# Reshaping a nanobody against a fungal methyltransferase

Our target is protein-L-isoaspartate(D-aspartate) O-methyltransferase from the fungal group Agaricomycotina. The site consists mostly of loops, where glutamates sit among prolines, alanines and leucines.

Here is the target: MAWMSSGRSNAELIENMRRSGLIQSARVAAAMKQVDRKHYVPDATAAYEDAPQRIGYGATISAPHMHAHACENLLELLPEHTPEGQEAPRILDVGSGSGYLAAVLHRISPHSRVIGIDHIPNLVAQSIDNLRKDGGQVLDKHTGQSGGVVMISGDGRKGSKEHAPFGVIHVGAAAPHMPQDLVDQLAEPGRMFIPVGEGSQAVWQVDKSLTGEITKKKLFGVMYVPLTDADKQWRG

And our starting binder, a 116-residue nanobody: QLQLVESGGGLVQAGGSMRLSCAASGTIGIYSMGWHRQAPGKQRELVAKIAYSRTYYDDSVKGRFTISRDNTKNTVYLQMNSLKVEDTAVYYCAAKKYGEIGKTYWGQGTQVTVSS

Folding the sequences together gives this model.
């Protein structure tokens, strides 16, 4: 059950997910322990429940177990170490919302630049505030050996061409169809973790090989908030 | 404006070995690097590629060819062992930035001729 992993602290939540097998990698556990979920939710007293929470503007933060699934799937494309003089893979987090997963992905791959994109400007501002509460130094832009987290407002369905290509793309809201713009922006090699579908949604792993070949693998069924226009998601 | 210059080509007997080098005019750590070849009357084909810590080899060269890079010297190598007559081709070095879609830089090529 998804909520069986709930804890009294960030560390206990992560340890419960590790014991249940939702987190399999020491790197994922360490990264998620470094990013305290209380800084990314409006109600800190419920922060460590293994459930989605509303974060305003018609948006939610995914349940911790969904973040764990994404991190474990994407891990093989995320280097722990990057040789001097070599660029680490770039990361795109579409529907970045609270900024939580962008921060976790940066902790998994500290030399990678992470672009978080959300179409709701107030959510982008909120995510920057959240990242500041959680230490703030990840917001610095770097080139070369050090990465950083950059939060931008825009239509994430179109990716971010100026920062492309991405070794890793995460999509935190369901797309009605596989978005070709995001597939095109995958690096060689690259992987995208994306919920797709309208009635019956599933998470897909989309790989682009070193030769540019695209393969797609259905992982599991889900229910995500649709990846839509701002006026459909927020009326205010 | 990355410039790539291949060297190390020439004539070699079948069964022999040869090492190609590709010197870049700037840092290569921000590029995926590869070797392509074009035999007379044939299309250019990818032979080997290295991106991040991953490598790719065409089936026809797997186990015989090794791609490597030295980011401190801005140089990419192709070690070619157990050469066959069908490996005869012009070999091209290629570089593609991780962060820019569609831009590939090419060298001028170096001839490799494998005699029977």
């Amino acid at each position: 059950m998804a909520w069986m992993s709930s804890g009294r602290s960030n560390a206990e939540l992560i340890e419960n997910m590790r014991r249940s097998g939702l987190i399999q990698s020491a790197r994922v556990a360490a990264a998620m322990k470094q990013v305290d979920r209380k800084h990314y939710v409006p109600d800190a007293t419920a922060a460590y429940e293994d459930a989605p929470q509303r974060i305003g503007y018609g948006a939610t933060i995914s349940a911790p177990h969904m973040h764990a699934h994404a991190c474990e799937n994407l891990l093989e494309l995320l280097p722990e170490h990057t040789p001097e003089g070599q660029e680490a893979p770039r990361i795109l987090d579409v529907g970045s919302g609270s900024g939580y997963l962008a921060a976790v992905l940066h902790r998994i791959s500290p030399h990678s630049r992470v672009i978080g994109i959300d179409h709701i400007p107030n959510l982008v501002a909120q995510s920057i505030d959240n990242l500041r509460k959680d230490g703030g130094q990840v917001l610095d832009k770097h080139t070369g050996q050090s990465g950083g987290v950059v939060m931008i407002s825009g239509d994430g369905r179109k990716g971010s061409k100026e920062h492309a290509p991405f070794g890793v793309i995460h999509v935190g809201a369901a797309a009605p169809h596989m978005p070709q713009d995001l597939v095109d922006q995958l690096a060689e090699p690259g992987r995208m973790f994306i919920p797709v579908g309208e009635g019956s949604q599933a998470v897909w792993q989309v790989d682009k090989s070193l030769t540019g070949e695209i393969t797609k693998k259905k992982l599991f069924g889900v229910m995500y908030v649709p990846l839509t226009d701002a006026d459909k998601q927020w009326r205010g | 404006q990355l410039q790539l210059v291949e060297s190390g080509g020439g004539l070699v007997q079948a069964g022999g070995s040869m090492r190609l080098s590709c010197a870049a005019s700037g840092t290569i750590g921000i590029y995926s690097m590869g070797w392509h070849r074009q035999a007379p009357g044939k299309q250019r084909e990818l032979v080997a590629k290295i991106a991040y810590s991953r490598t790719y080899y065409d089936d026809s060269v797997k186990g015989r060819f090794t791609i490597s890079r030295d980011n401190t010297k801005n140089t990419v190598y192709l070690q070619m062992n157990s050469l066959k007559v069908e490996d005869t081709a012009v070999y091209y070095c290629a570089a593609k930035k991780y962060g820019e879609i569609g831009k590939t830089y090419w060298g001028q090529g170096t001839q490799v001729t494998v005699s029977s």

Every structure and binding effect here is a model's prediction, with no experiment behind it. Numbering runs sequentially along each chain, without an antibody scheme. We compare each variant with the reference, the best design so far.

## Alanine 51 to serine, arginine 54 to tyrosine

We begin in CDR2, the second binding loop. Ala51 grazes the target, while Arg54 makes a salt bridge with target Glu76 and rests against Pro189.

Predicted affinity improves over the starting design, making this variant our reference. Ser51 and Tyr54 hydrogen-bond to the target backbone at Glu188 and Glu76 respectively, and the ring meets Leu77, Pro189 and Leu210, although binder Tyr52 leaves Pro189. An aromatic ring plausibly suits this nonpolar patch, but either swap could be responsible.

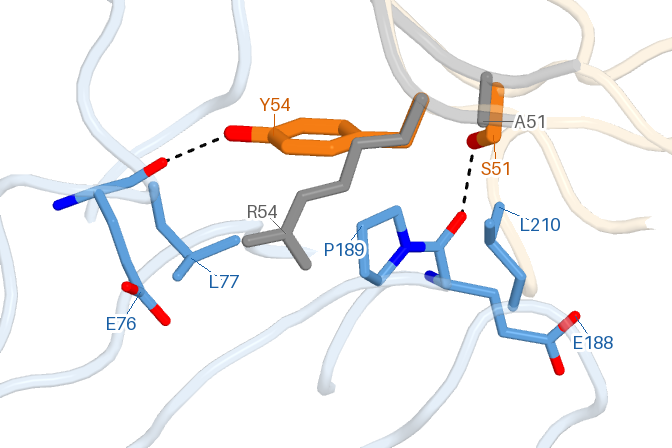
Alanine 51 to serine and arginine 54 to tyrosine, old side chains gray and new orange, with target Glu76, Leu77, Glu188, Pro189 and Leu210 in blue. Here and below, any dashes link polar atoms that lie close in one sampled model; the text counts only contacts that most of the models share.

## Serine 53 to glycine, lysine 103 to alanine

Consider trimming Ser53, which brushes target Gln86, and Lys103, a CDR3 residue without lasting contact. Relative to the reference, predicted affinity is lowered. Gly53 still brushes Gln86 and Ala103 finds no partner, so the contacts offer no explanation.

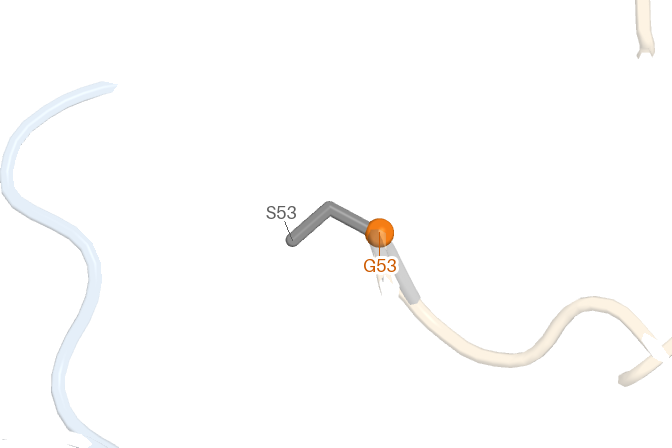
Serine 53 to glycine, with no target residue near enough to draw.

## Tyrosine 52 to valine, tyrosine 98 to arginine

Binder Tyr52 lies against target Ala88, Pro89 and Ala187, while Tyr98 in CDR3 skims Gln86, Glu87 and Pro165. For this variant, we'd expect binding far weaker than the reference's. The binder cannot be placed reliably. Losing two rings may remove important packing, but we cannot apportion the blame.

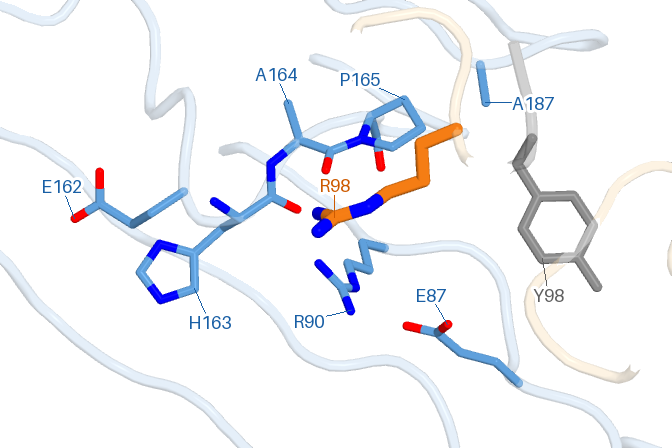
Tyrosine 98 to arginine, overlaid on the earlier pose, near target Glu87, Arg90 and Pro165.

## Serine 53 to glycine

Now CDR2's Ser53, in glancing contact with target Gln86, changes alone. Against the reference, predicted binding is equivalent, and we leave the swap aside. Glycine keeps that light contact, suggesting that the earlier loss involves lysine 103 to alanine.

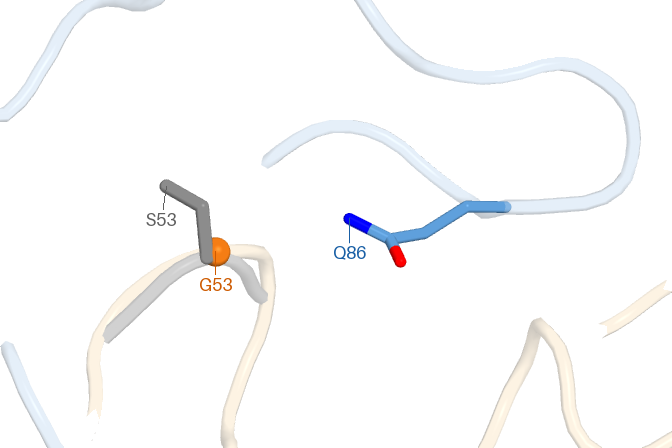
Serine 53 to glycine beside target Gln86.

## Isoleucine 30 to phenylalanine, lysine 96 to glutamate

Ile30 in CDR1 just reaches target Glu87 and Gln145, and Lys96 in CDR3 just reaches Glu188. Computed affinity is greatly diminished versus the reference, and no dependable pose emerges. Glutamate might repel target Glu188, or phenylalanine might be too bulky.

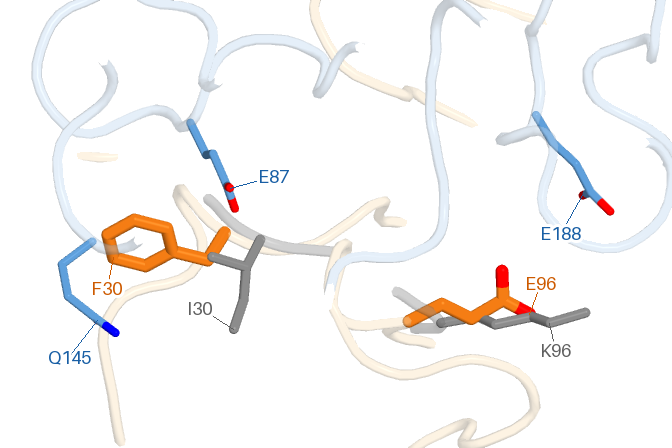
Isoleucine 30 to phenylalanine and lysine 96 to glutamate, with target Glu87, Gln145 and Glu188.

## Tyrosine 54 to phenylalanine, tyrosine 98 to tryptophan

Consider two aromatic swaps. Binder Tyr54 bonds to the target's Glu76 backbone and covers Leu77, Pro189 and Leu210, while binder Tyr98 makes only faint contacts.

Modelled affinity is lower than the reference's. Phe54, lacking a hydroxyl, loses the bond, and Leu210 too. Trp98 settles against target Pro89, Pro165 and Ala187, and binder Gly29 and Tyr52 gain contacts with target Gln86. The losses may outweigh these gains, though neither swap is tested alone.

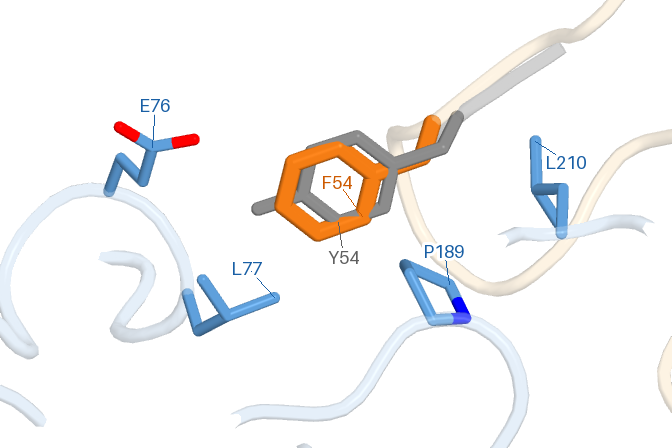
Tyrosine 54 to phenylalanine among target Glu76, Leu77, Pro189 and Leu210.

## Serine 53 to glycine, threonine 104 to glutamine

Binder Ser53 grazes target Gln86, and Thr104 in CDR3 has no stable partner. Here we'd expect stronger binding than the reference's, so both swaps carry forward. Since glycine alone is neutral, Gln104 probably contributes, perhaps together with it, but the unchanged contacts don't tell us how.

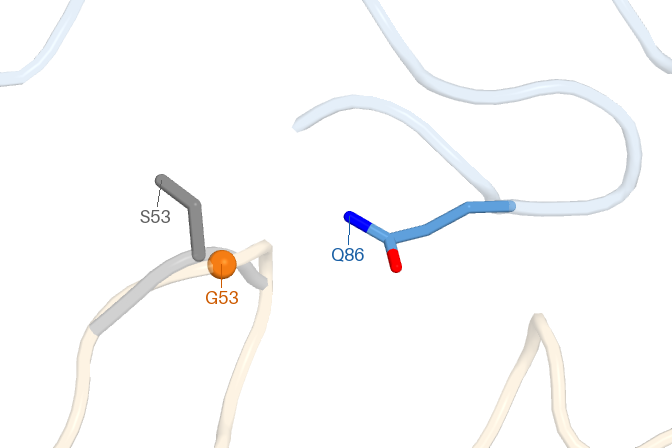
Serine 53 to glycine next to target Gln86.

## Serine 51 to valine, glycine 53 to arginine

In CDR2, Ser51 bonds to the target's Glu188 backbone and Gly53 skirts Gln86. Against the reference, the prediction is far worse, with no trustworthy placement. Valine cannot make serine's side-chain hydrogen bond, and arginine needs much more room than glycine; either could matter.

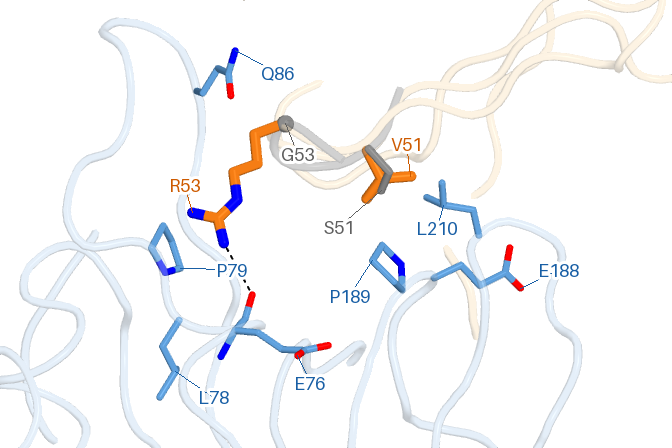
Serine 51 to valine and glycine 53 to arginine, near target Glu76, Gln86, Glu188 and Pro189.

## Tyrosine 54 to arginine, tyrosine 56 to phenylalanine

Binder Tyr54 occupies its nonpolar patch, and neighbouring Tyr56 leans on target Leu210 and Thr211. Predicted affinity falls sharply versus the reference. Phe56 keeps its contacts, and binder Lys96 gains a salt bridge to target Glu188. Arg54 still bonds to the target's Glu76 backbone but abandons Leu77, Pro189 and Leu210, making lost packing the likelier cause.

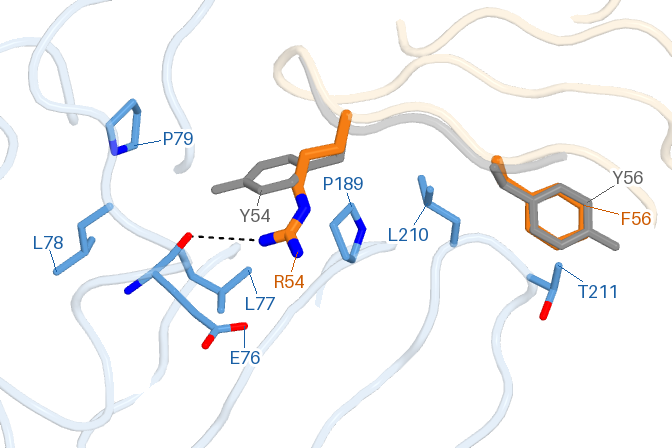
Tyrosine 54 to arginine and tyrosine 56 to phenylalanine, with target Glu76, Leu77, Pro189, Leu210 and Thr211.

## Isoleucine 28 to serine

Consider a small polar replacement for Ile28, a CDR1 residue with no persistent target contact. Predicted affinity is raised greatly, giving us a new reference.

Ser28 has no steady partner either, but contacts shift elsewhere. Binder Tyr31, Lys49 and Tyr52 gain packing against target Pro165, Leu210 and Pro189 respectively, while binder Gly29 loses its backbone bond to target Glu87. Perhaps CDR1 relaxes, letting the nanobody seat differently.

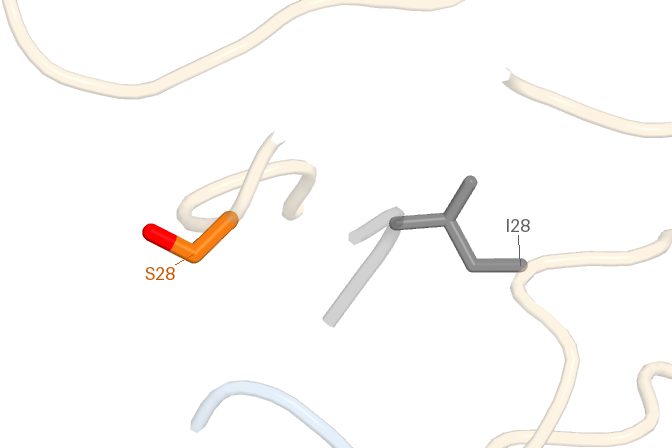
Isoleucine 28 to serine, the old binder overlaid on the new pose, with no target residue within drawing range.

## Glutamate 100 to serine

Glu100 in CDR3 scarcely meets target Ala164. For the serine variant, we'd expect binding on par with the reference's, so glutamate stays. The contact remains marginal, suggesting that this charge matters little.

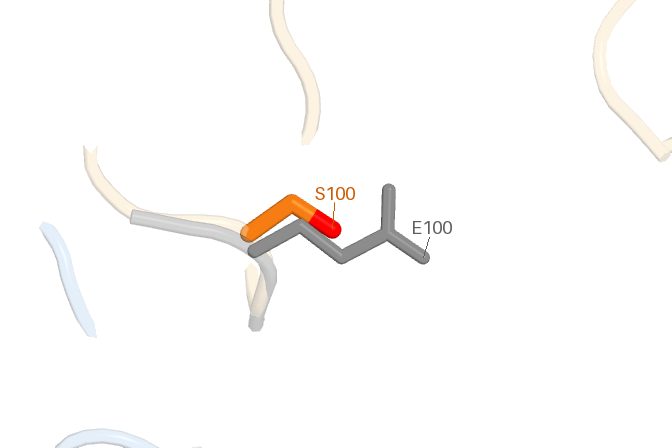
Glutamate 100 to serine, with no target residue close enough to show.

## Isoleucine 101 to valine

Ile101 in CDR3 nestles against target Ala164, Pro165 and Gln185. Variant and reference come out equivalent in predicted binding, and we keep isoleucine. The shorter valine gives up Gln185, apparently at little cost.

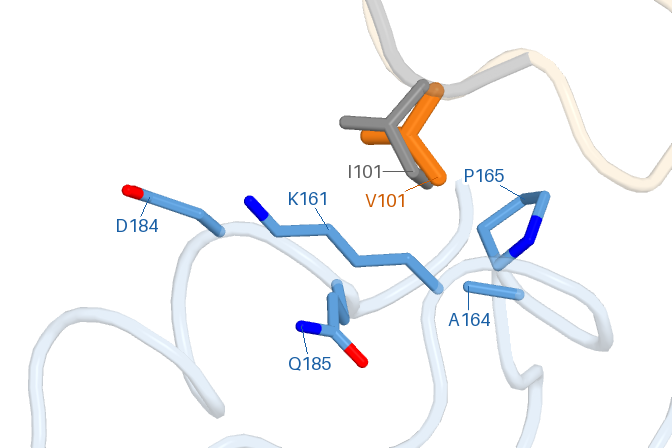
Isoleucine 101 to valine near target Ala164, Pro165 and Gln185.

## Lysine 97 to arginine, isoleucine 101 to leucine

Still in CDR3, Lys97 lacks a regular partner, and Ile101 has the contacts just described. Computed affinity is retained, and the reference stands. Arg97 remains unengaged, while Leu101 holds only target Gln185. This edge seems to tolerate several aliphatic shapes.

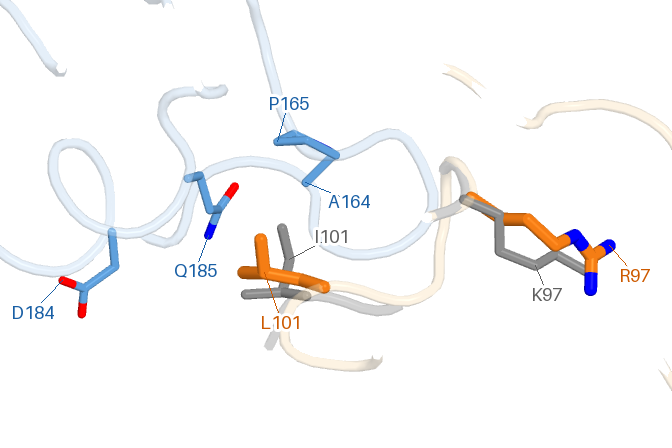
Lysine 97 to arginine and isoleucine 101 to leucine, with target Ala164, Pro165, Asp184 and Gln185.

## Tyrosine 54 to valine, glutamate 100 to tryptophan

Consider shrinking binder Tyr54, now touching target Glu76, Pro189 and Leu210, while enlarging Glu100, which grazes target Ala164. Predicted affinity drops below the reference's. Val54 only brushes Leu210, Trp100 adds no contact, and binder Lys49 and Ile101 lose some packing. Valine is probably too short for the patch, though tryptophan may share the blame.

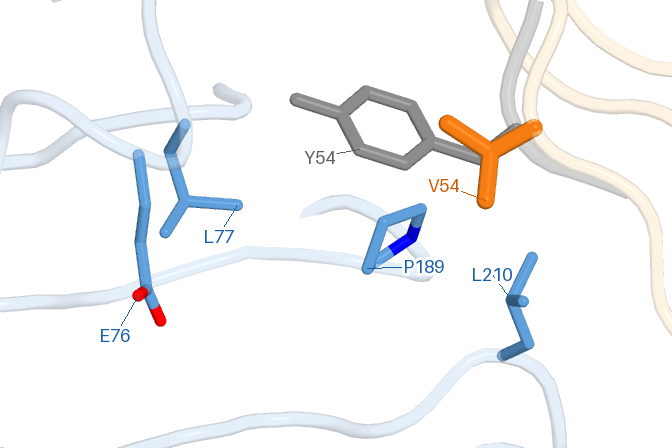
Tyrosine 54 to valine among target Glu76, Leu77, Pro189 and Leu210.

## Isoleucine 30 to arginine, tyrosine 52 to leucine

Binder Ile30 skims target Glu87. Binder Tyr52 makes a backbone hydrogen bond with target Gln86 and spans Ala88, Pro89, Ala187 and Pro189. For this variant, we'd expect much weaker binding than the reference's.

Arg30 forms a salt bridge with target Glu87 but approaches the like-charged Arg90. Leu52 reaches only Glu87 and Pro89. Binder Tyr31 and Tyr98 lose contacts, although framework Asn71 bonds to target Gly85. Repulsion and reduced packing may both contribute.

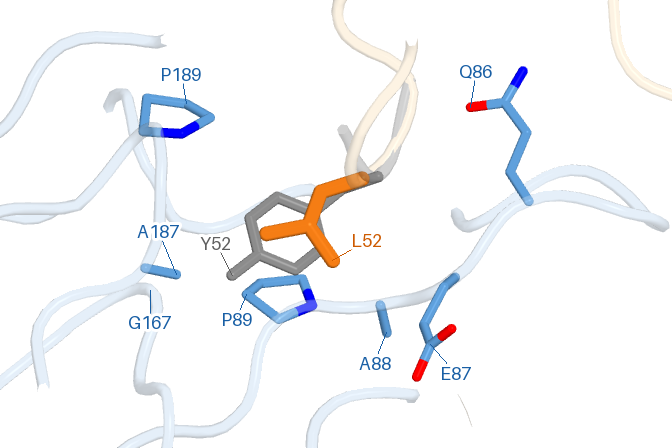
Tyrosine 52 to leucine near target Gln86, Ala88, Pro89, Ala187 and Pro189.

## Tyrosine 54 to tryptophan

In CDR2, Tyr54 bonds to the target's Glu76 backbone and lies on Pro189 and Leu210. With tryptophan, predicted binding matches the reference, so tyrosine stays. Trp54 loses the bond, keeps the packing and adds target Leu77, suggesting that a larger ring can compensate.

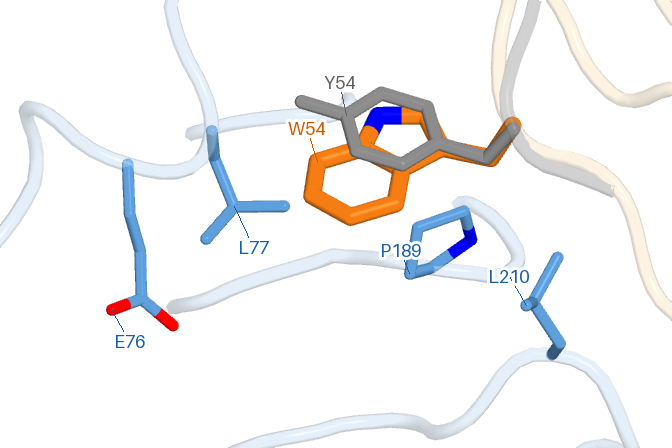
Tyrosine 54 to tryptophan among target Glu76, Leu77, Pro189 and Leu210.

## What this target wants

Our best design overall is: QLQLVESGGGLVQAGGSMRLSCAASGTSGIYSMGWHRQAPGKQRELVAKISYGYTYYDDSVKGRFTISRDNTKNTVYLQMNSLKVEDTAVYYCAAKKYGEIGKQYWGQGTQVTVSS

It carries Ser28, Ser51, Gly53, Tyr54 and Gln104, has a confidently modelled interface, and is predicted to bind far better than the start.

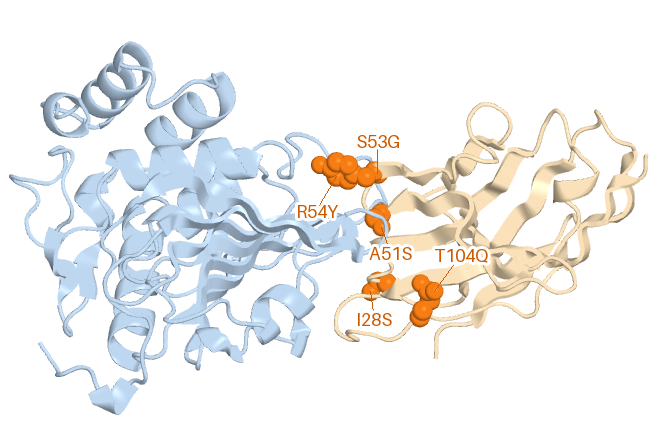
The final complex, target pale blue and binder pale orange, with changed side chains as orange spheres.

The predictions favor aromatic side chains in CDR2: Tyr52 across target Ala88, Pro89, Ala187 and Pro189, tyrosine or tryptophan at 54 over Pro189 and Leu210, and Tyr56 against Leu210 and Thr211. Around target Glu188, they favor polar partners, with binder Ser51 bonding to its backbone and Lys49 and Lys96 pairing with its charge. Binder Tyr31, Tyr98 and Ile101 gather around target Pro165, while binder Gly99 bonds backbone to backbone with target Ala164.

Binder position 101 accepts valine or leucine, and 100 accepts serine. Away from direct contact, the predictions prefer Ser28, and probably Lys103 and Gln104.

The warnings come from paired swaps, so they are less certain. The predictions favor keeping the binder's rings at 52, 54 and 98, and avoiding acid at 96, larger residues at 30, and valine at 51 together with arginine at 53.